A minibinder against a Nitrosopumilus output domain-containing protein

The starting design is a 76-residue minibinder that rests its strands and neighbouring loops against a largely helical patch of its target, a Nitrosopumilus output domain-containing protein from unclassified Candidatus Hadarchaeia. Every structure and effect described here comes from computational prediction, not measurement.

The target, possibly one domain of the full protein: MQEAEAKLVRDSFSSVMPYLAYPQELRSLIERTLGESAGIEVFIEGLRQAISAEADTTRKTDGQIFLNELRRRLPK

The starting binder: SPERRILRIRVESDTADLDAIARELRERSRDARPGDLVIFDVRLPDGEALTVNLAPGAPRPDEFFFSDGSVVTLPN

Predicted starting complex, target first:
């Protein structure tokens, strides 16, 4: 993954971290997904799938807050 | 650092209008303090559920992050 894309992912997480119930759990998922993803599009889809599979509503909401912020920061 | 307080509040809404829901949640959270996380479990009229995270004192106090990915911004 390009450095600029990884920075955008991490900056997006930092900006929404106060709104997350389990920020360290989401950080771990993000970092693992970054390591598995060749680009930002693969990262977003991988994270979307992990969030969709999450059974706990609170953890699911944390992930959705982050993804919404990341999408808002993506170039058009 | 001190453990932050997480408050969970169940709300039954008579509307699916997200702006109206956000206004009610703002009113219900008026006594929450900086550093709290308030998690609202909202039941919509059709039986669907939404979760809304609110972090008083965080940088984006007018934004309401809904579990469906919506963001509602209320004026001050």

The interface centres on target Y19. Binder L37, A55, A58, R60 and F65 surround it, and binder N53 hydrogen-bonds to its backbone. Binder R4 bonds to the backbone of target P18 and L20. Along a target helix, binder R8 bonds to T58, binder T51 and S67 lie against T61, binder N53 and F65 cover I65, and binder R60 forms a salt bridge with E69. Each design is made from the best design so far and compared with it.

The binder is first altered by L37->V, and its predicted grip loosens. On strand 2, leucine reaches target Y19 and A21, whereas the shorter valine only grazes P18, Y19 and L20. Binder R4 and R60 also rearrange, losing a bond to target P18 and packing against Y19, respectively. Leucine's reach probably matters here.

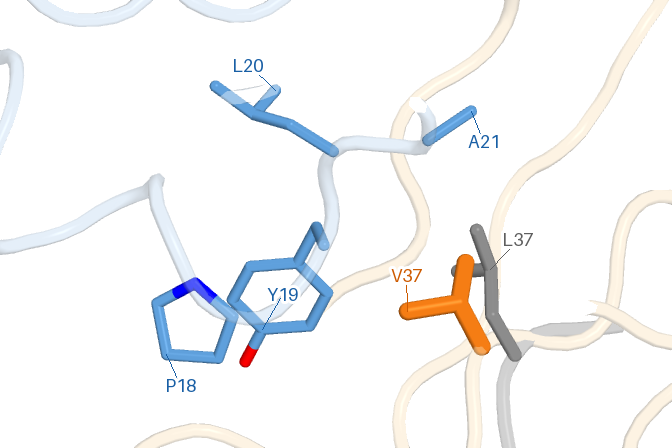
L37->V beside target P18, Y19, L20 and A21, with the old side chain gray, the new one orange and target residues blue. Dashes in these pictures mark polar contacts in a single prediction; the description keeps to bonds found in a majority of the models.

The variant with L37->V and D68->S is predicted to lower affinity. Valine settles against target L20 in place of Y19 and A21, while binder loop position 68 has no lasting contact either way. The valine, already unfavorable alone, is the likely cause.

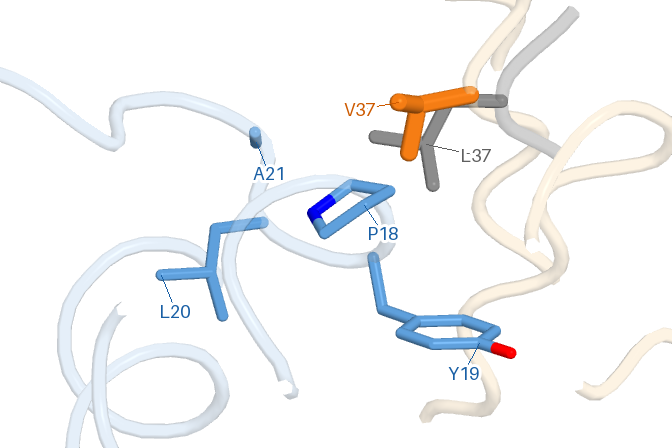
L37->V with target P18, Y19, L20 and A21.

Swapped into the starting design, A55->F and F65->M greatly impair predicted binding. The loop alanine lay against target Y19, and the strand 4 phenylalanine spanned Y19 and I65. The variant cannot be placed reliably, so its contacts are unknown. Crowding at one site and loss of a flat ring at the other are both plausible.

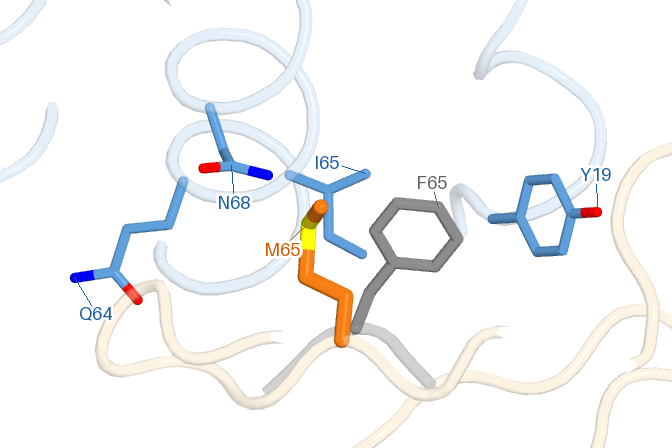
F65->M overlaid on the earlier pose, near target Y19, Q64, I65 and N68.

The computed verdict on R4->N with S67->E is much worse binding, with no dependable arrangement of the complex. Asparagine may be too short to replace arginine's bonds to the backbone of target P18 and L20, and glutamate brings bulk and charge where a small loop serine met target T61.

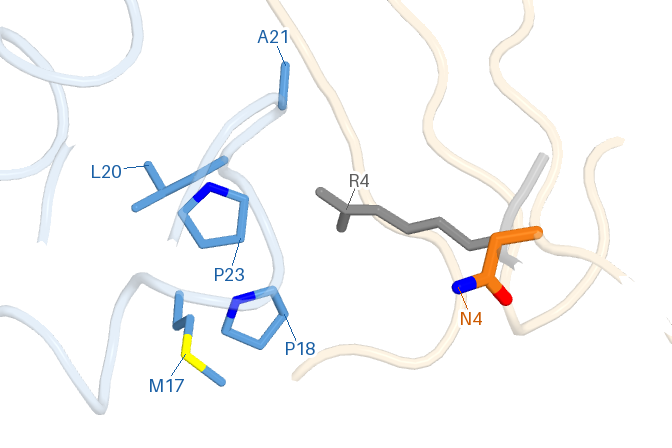
R4->N overlaid on the earlier pose, near target P18, L20 and A21.

The next change is L37->Y with E63->R, and the expected hold is far looser. No trustworthy pose emerges. Tyrosine may not fit leucine's place against target Y19 and A21. On strand 4, binder E63 brushed target R72, so an arginine there could bring like charges together.

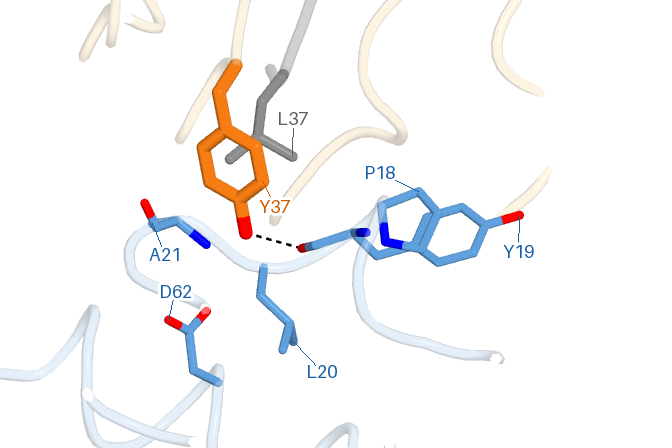
L37->Y with target Y19, A21 and D62.

Altering the binder by R4->M and S67->Q sharply loosens its predicted grip and leaves its position uncertain. Methionine is long, but its side chain cannot donate hydrogen bonds to the target backbone as arginine does. Glutamine might also crowd target T61, and the two effects cannot be separated.

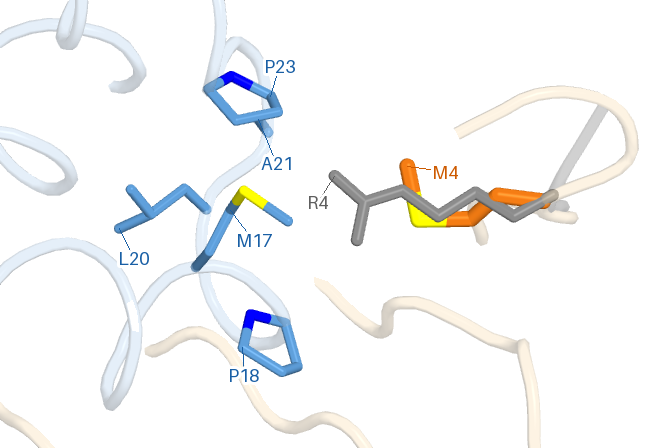
R4->M overlaid on the earlier pose, near target P18, L20 and A21.

The variant carrying R4->Y, R60->W and E63->W is computed to have far lower affinity, and it finds no convincing placement. Large aromatic rings replace flexible charged side chains. This rules out the salt bridge from binder loop position 60 to target E69, and probably disturbs the bonds to target P18 and L20.

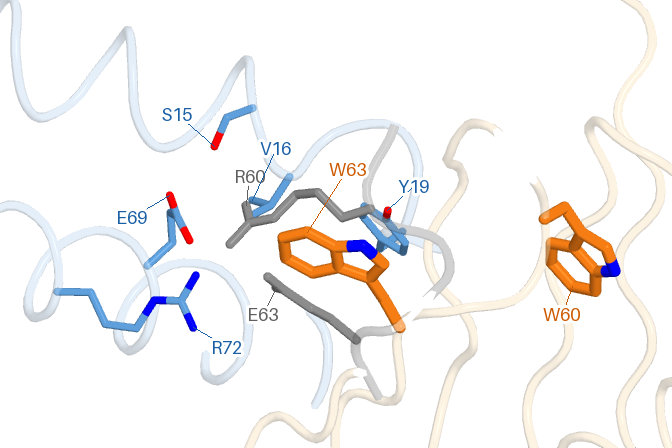
R60->W and E63->W overlaid on the earlier pose, near target Y19, E69 and R72.

Introduced alone, N53->H boosts predicted binding. On strand 3, histidine keeps asparagine's hydrogen bond to the backbone of target Y19 and its contact with I65, and also leans on target T61. The ring seems to supply more packing surface while preserving the polar bond. Although binder R60 no longer packs against target Y19, this becomes the best design so far.

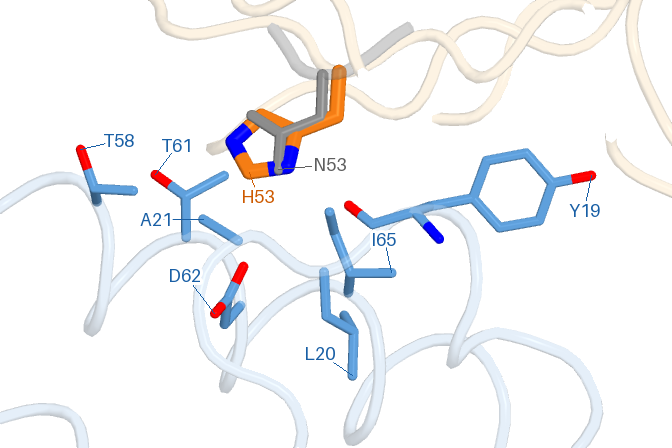
N53->H with target Y19, T61 and I65.

For R60->M, F65->H and S67->P together, the predicted verdict is much worse binding, and the docking is unresolved. Methionine cannot pair with the charge of target E69, histidine offers target Y19 and I65 a more polar ring, and proline constrains the loop beside target T61. Any of these could be responsible.

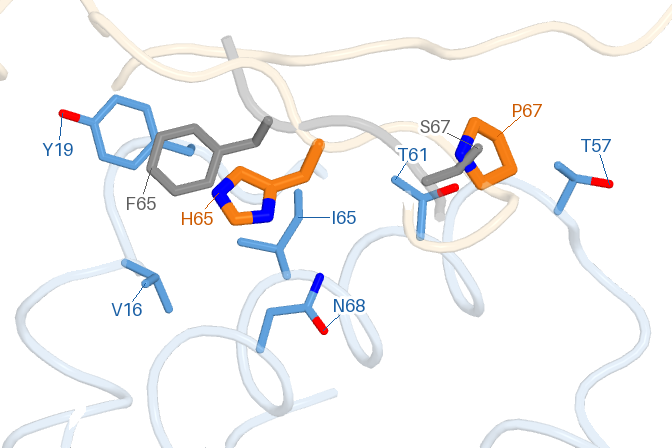
F65->H and S67->P with target Y19, T61 and I65.

With T51->S and D62->N, the modelled hold is tighter. In the best design so far, the strand 3 threonine only skims target T57 and T61, and serine skims just T61. Binder loop position 62 makes no persistent contact before or after. These contacts do not explain the gain. Both mutations are carried forward alongside H53.

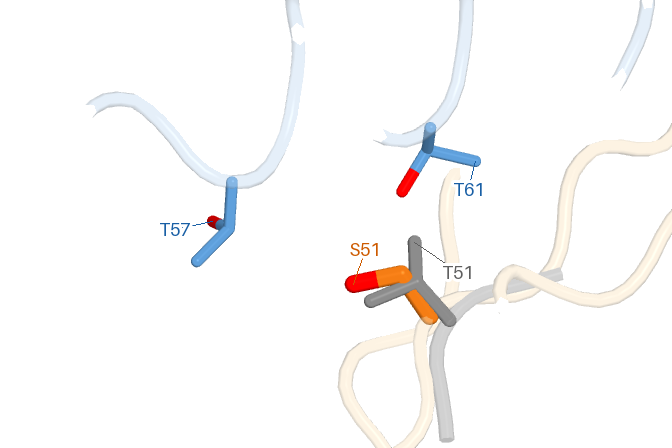
T51->S with target T57 and T61.

The binder is next altered by S29->A and A49->L, which loosens its predicted grip. Position 29 is in helix 1 and position 49 on strand 3. Neither engages the target steadily in either form, so the interface offers no clear reason.

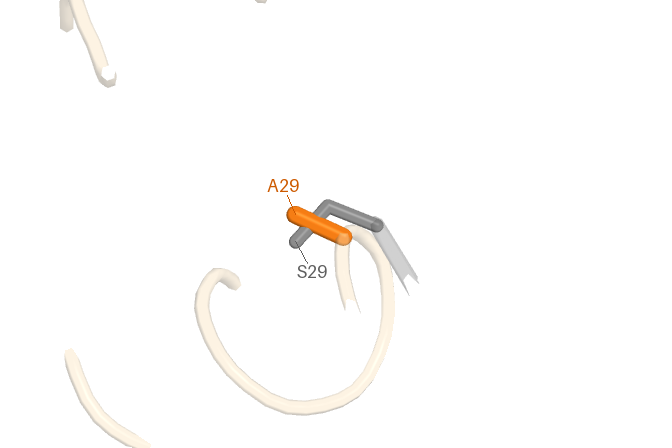
S29->A, with no target residue close enough to show.

The variant with R8->K and F65->L is predicted to lower affinity greatly. On strand 1, lysine loses arginine's hydrogen bond to target T58 and only grazes Y22. Leucine rests on target Q64 and I65, leaving Y19, and the backbone bond from binder G69 to target N68 disappears. Even mutations that preserve charge or hydrophobicity can give up contacts that depend on shape.

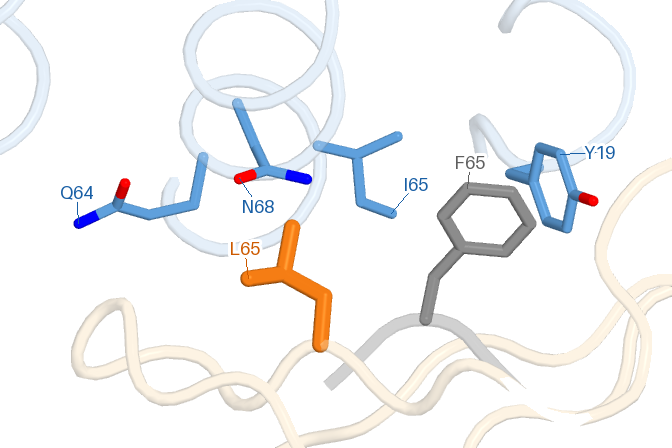
F65->L with target Y19, Q64, I65 and N68.

Swapped into the best design so far, H53->D and A55->V severely impair predicted binding, and no reliable complex forms in the model. Aspartate lacks histidine's ring and ordinarily cannot donate a side-chain hydrogen bond, which may cost the link to the backbone of target Y19. Branched valine may be too bulky where alanine met that tyrosine.

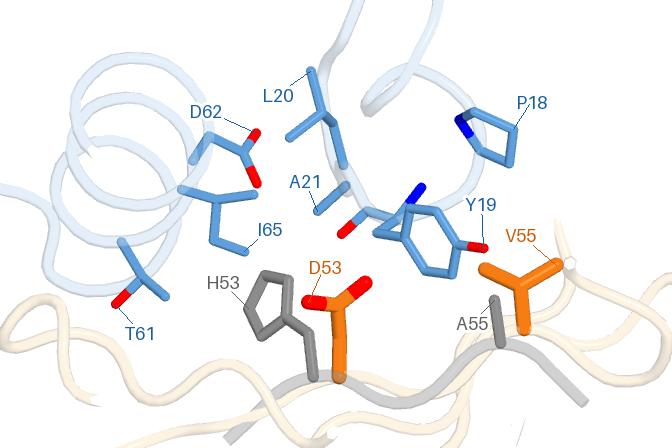
H53->D and A55->V overlaid on the earlier pose, near target Y19, T61, D62 and I65.

The computed verdict on A55->F, R60->L and G69->H is far weaker binding, with the binder's placement in doubt. Phenylalanine adds bulk beside target Y19. Leucine can replace neither arginine's salt bridge to target E69 nor its bond, in this background, to the backbone of target S15. Replacing the strand 5 glycine might disturb its backbone bond to target N68.

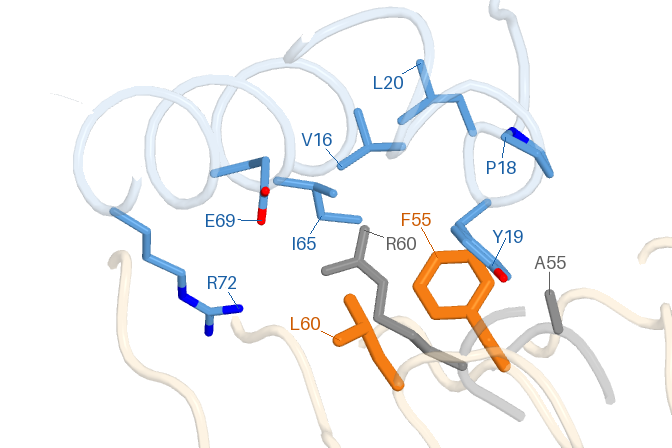
R60->L and A55->F with target Y19, I65, E69 and R72.

The change is now A49->L alone, and the expected hold is looser. Neither alanine nor leucine keeps a contact with the target, so the cause is unclear. The result does suggest that leucine could account for the earlier loss when it accompanied S29->A.

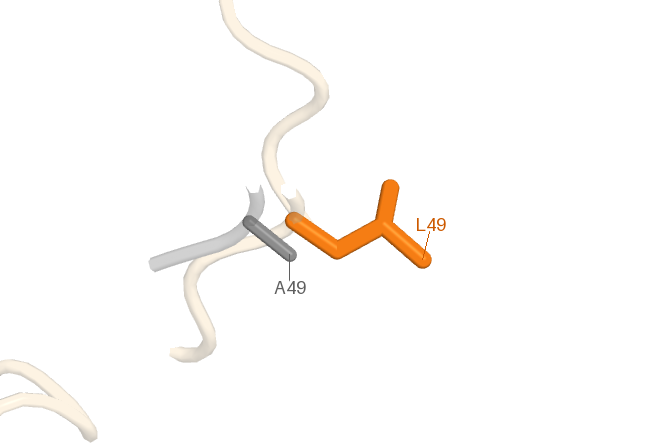
A49->L, with no target residue close enough to show.

Altering the binder by A49->L, L50->I and P61->G tightens its predicted grip. L49 now brushes target T57, while its strand neighbour at 50 and loop position 61 still make no steady contact. The gains lie mostly elsewhere: binder R8 adds a hydrogen bond to target Y22, binder I39 settles against target A21 and T58, and binder R60 is no longer close to the like charge of target R72. Binder A58 and S67 give up packing against target P18 and T61, respectively.

Since A49->L alone was unfavorable, one or both companions appear to matter, perhaps by letting the sheet seat differently. Isoleucine suits strands, and glycine frees a backbone that proline restricts. All three mutations are carried forward.

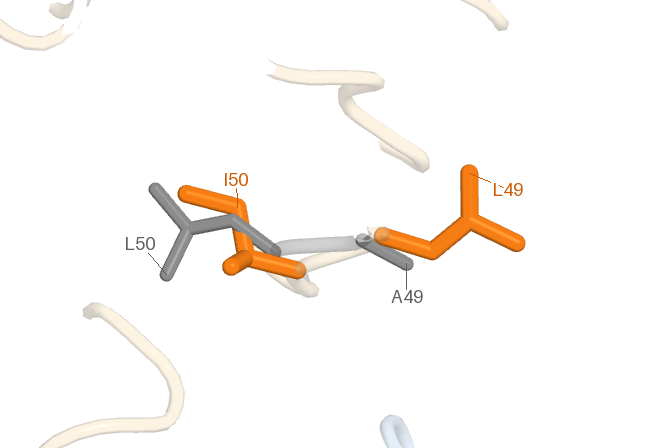
A49->L and L50->I, with the old binder overlaid on the new pose and no target residue close enough to show.

The variant with S13->A and S29->A is predicted to leave affinity about the same. These positions, on strand 1 and helix 1, have no regular contact with the target as either serine or alanine. The mutations are not kept.

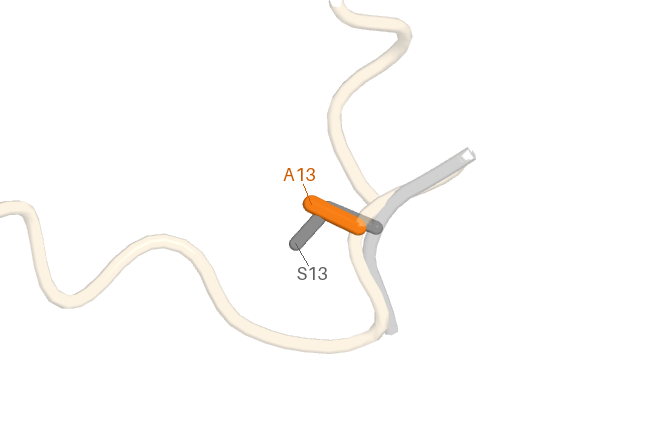
S13->A, with no target residue close enough to show.

Placed in the best design so far, R4->L, L37->I and S67->D greatly impair predicted binding and leave the binder without a credible pose. Leucine cannot reproduce arginine's bonds, by now to the backbone of target L20 and A21. Isoleucine changes the shape presented to target Y19 and A21, and aspartate adds charge where serine skimmed target T57, T61 and Q64. Any of the three may contribute to the loss.

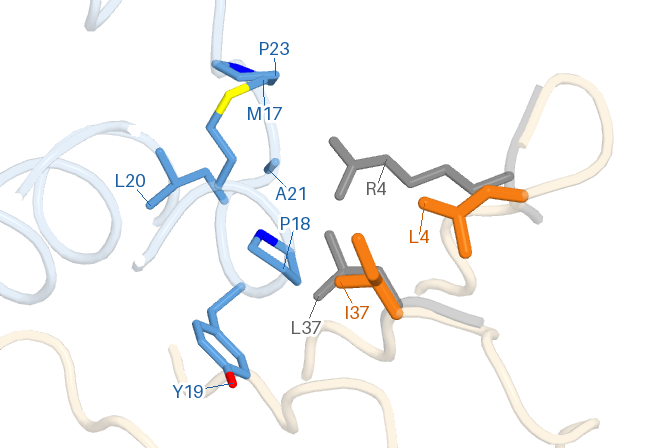
R4->L and L37->I overlaid on the earlier pose, near target Y19, L20 and A21.

The computed verdict on I6->V is that binding holds roughly steady. The strand 1 isoleucine only grazed target A21, and valine loses that touch. The bond from binder R8 to target Y22 also goes, suggesting that it is not essential. Isoleucine stays.

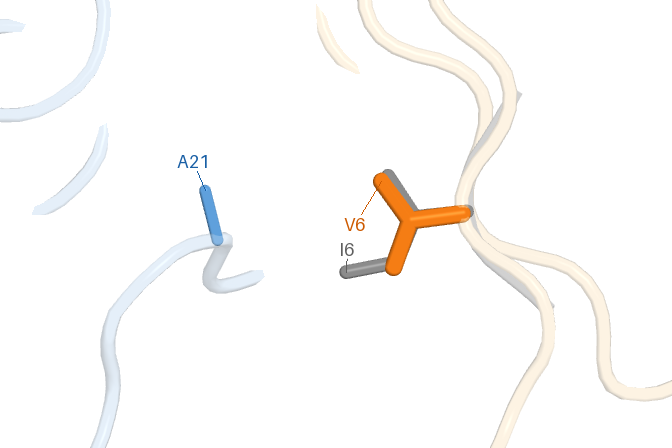
I6->V with target A21.

The best design overall carries A49->L, L50->I, T51->S, N53->H, P61->G and D62->N. It is predicted to bind far better than the start, with a confidently modelled interface.

Its sequence: SPERRILRIRVESDTADLDAIARELRERSRDARPGDLVIFDVRLPDGELISVHLAPGAPRGNEFFFSDGSVVTLPN

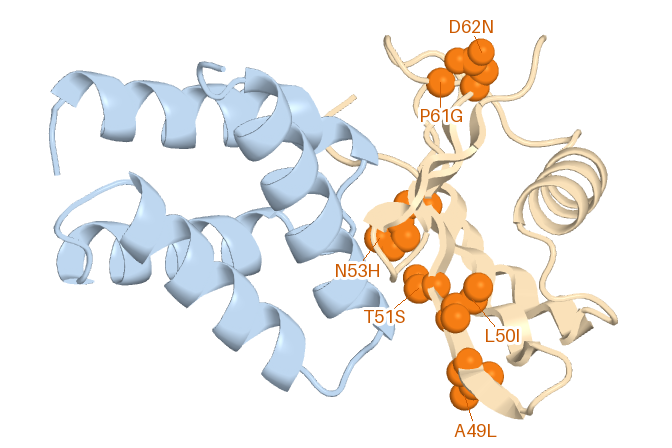
The final complex, with the target pale blue, the binder pale orange and side chains that differ from the start as orange spheres.

The predictions favor a binder that encloses target Y19 and hydrogen-bonds to the backbone around it. On the binder, that means leucine at 37, small side chains at 55 and 58, phenylalanine at 65, and histidine at 53, which combines a backbone bond with packing against target T61 and I65. Arginines supply the polar links: binder R4 to the backbone of target L20 and A21, R8 to target T58 and Y22, and R60 to target E69. Binder I39 and S51 add packing, and the backbone of G69 bonds to target N68.

The predictions disfavor shortening binder L37. They also disfavor designs that replace those arginines or F65, enlarge A55 or G69, put aspartate at 53, or exchange S67 for a larger or charged residue, although these lessons come from combined mutations and no single one can be assigned the loss.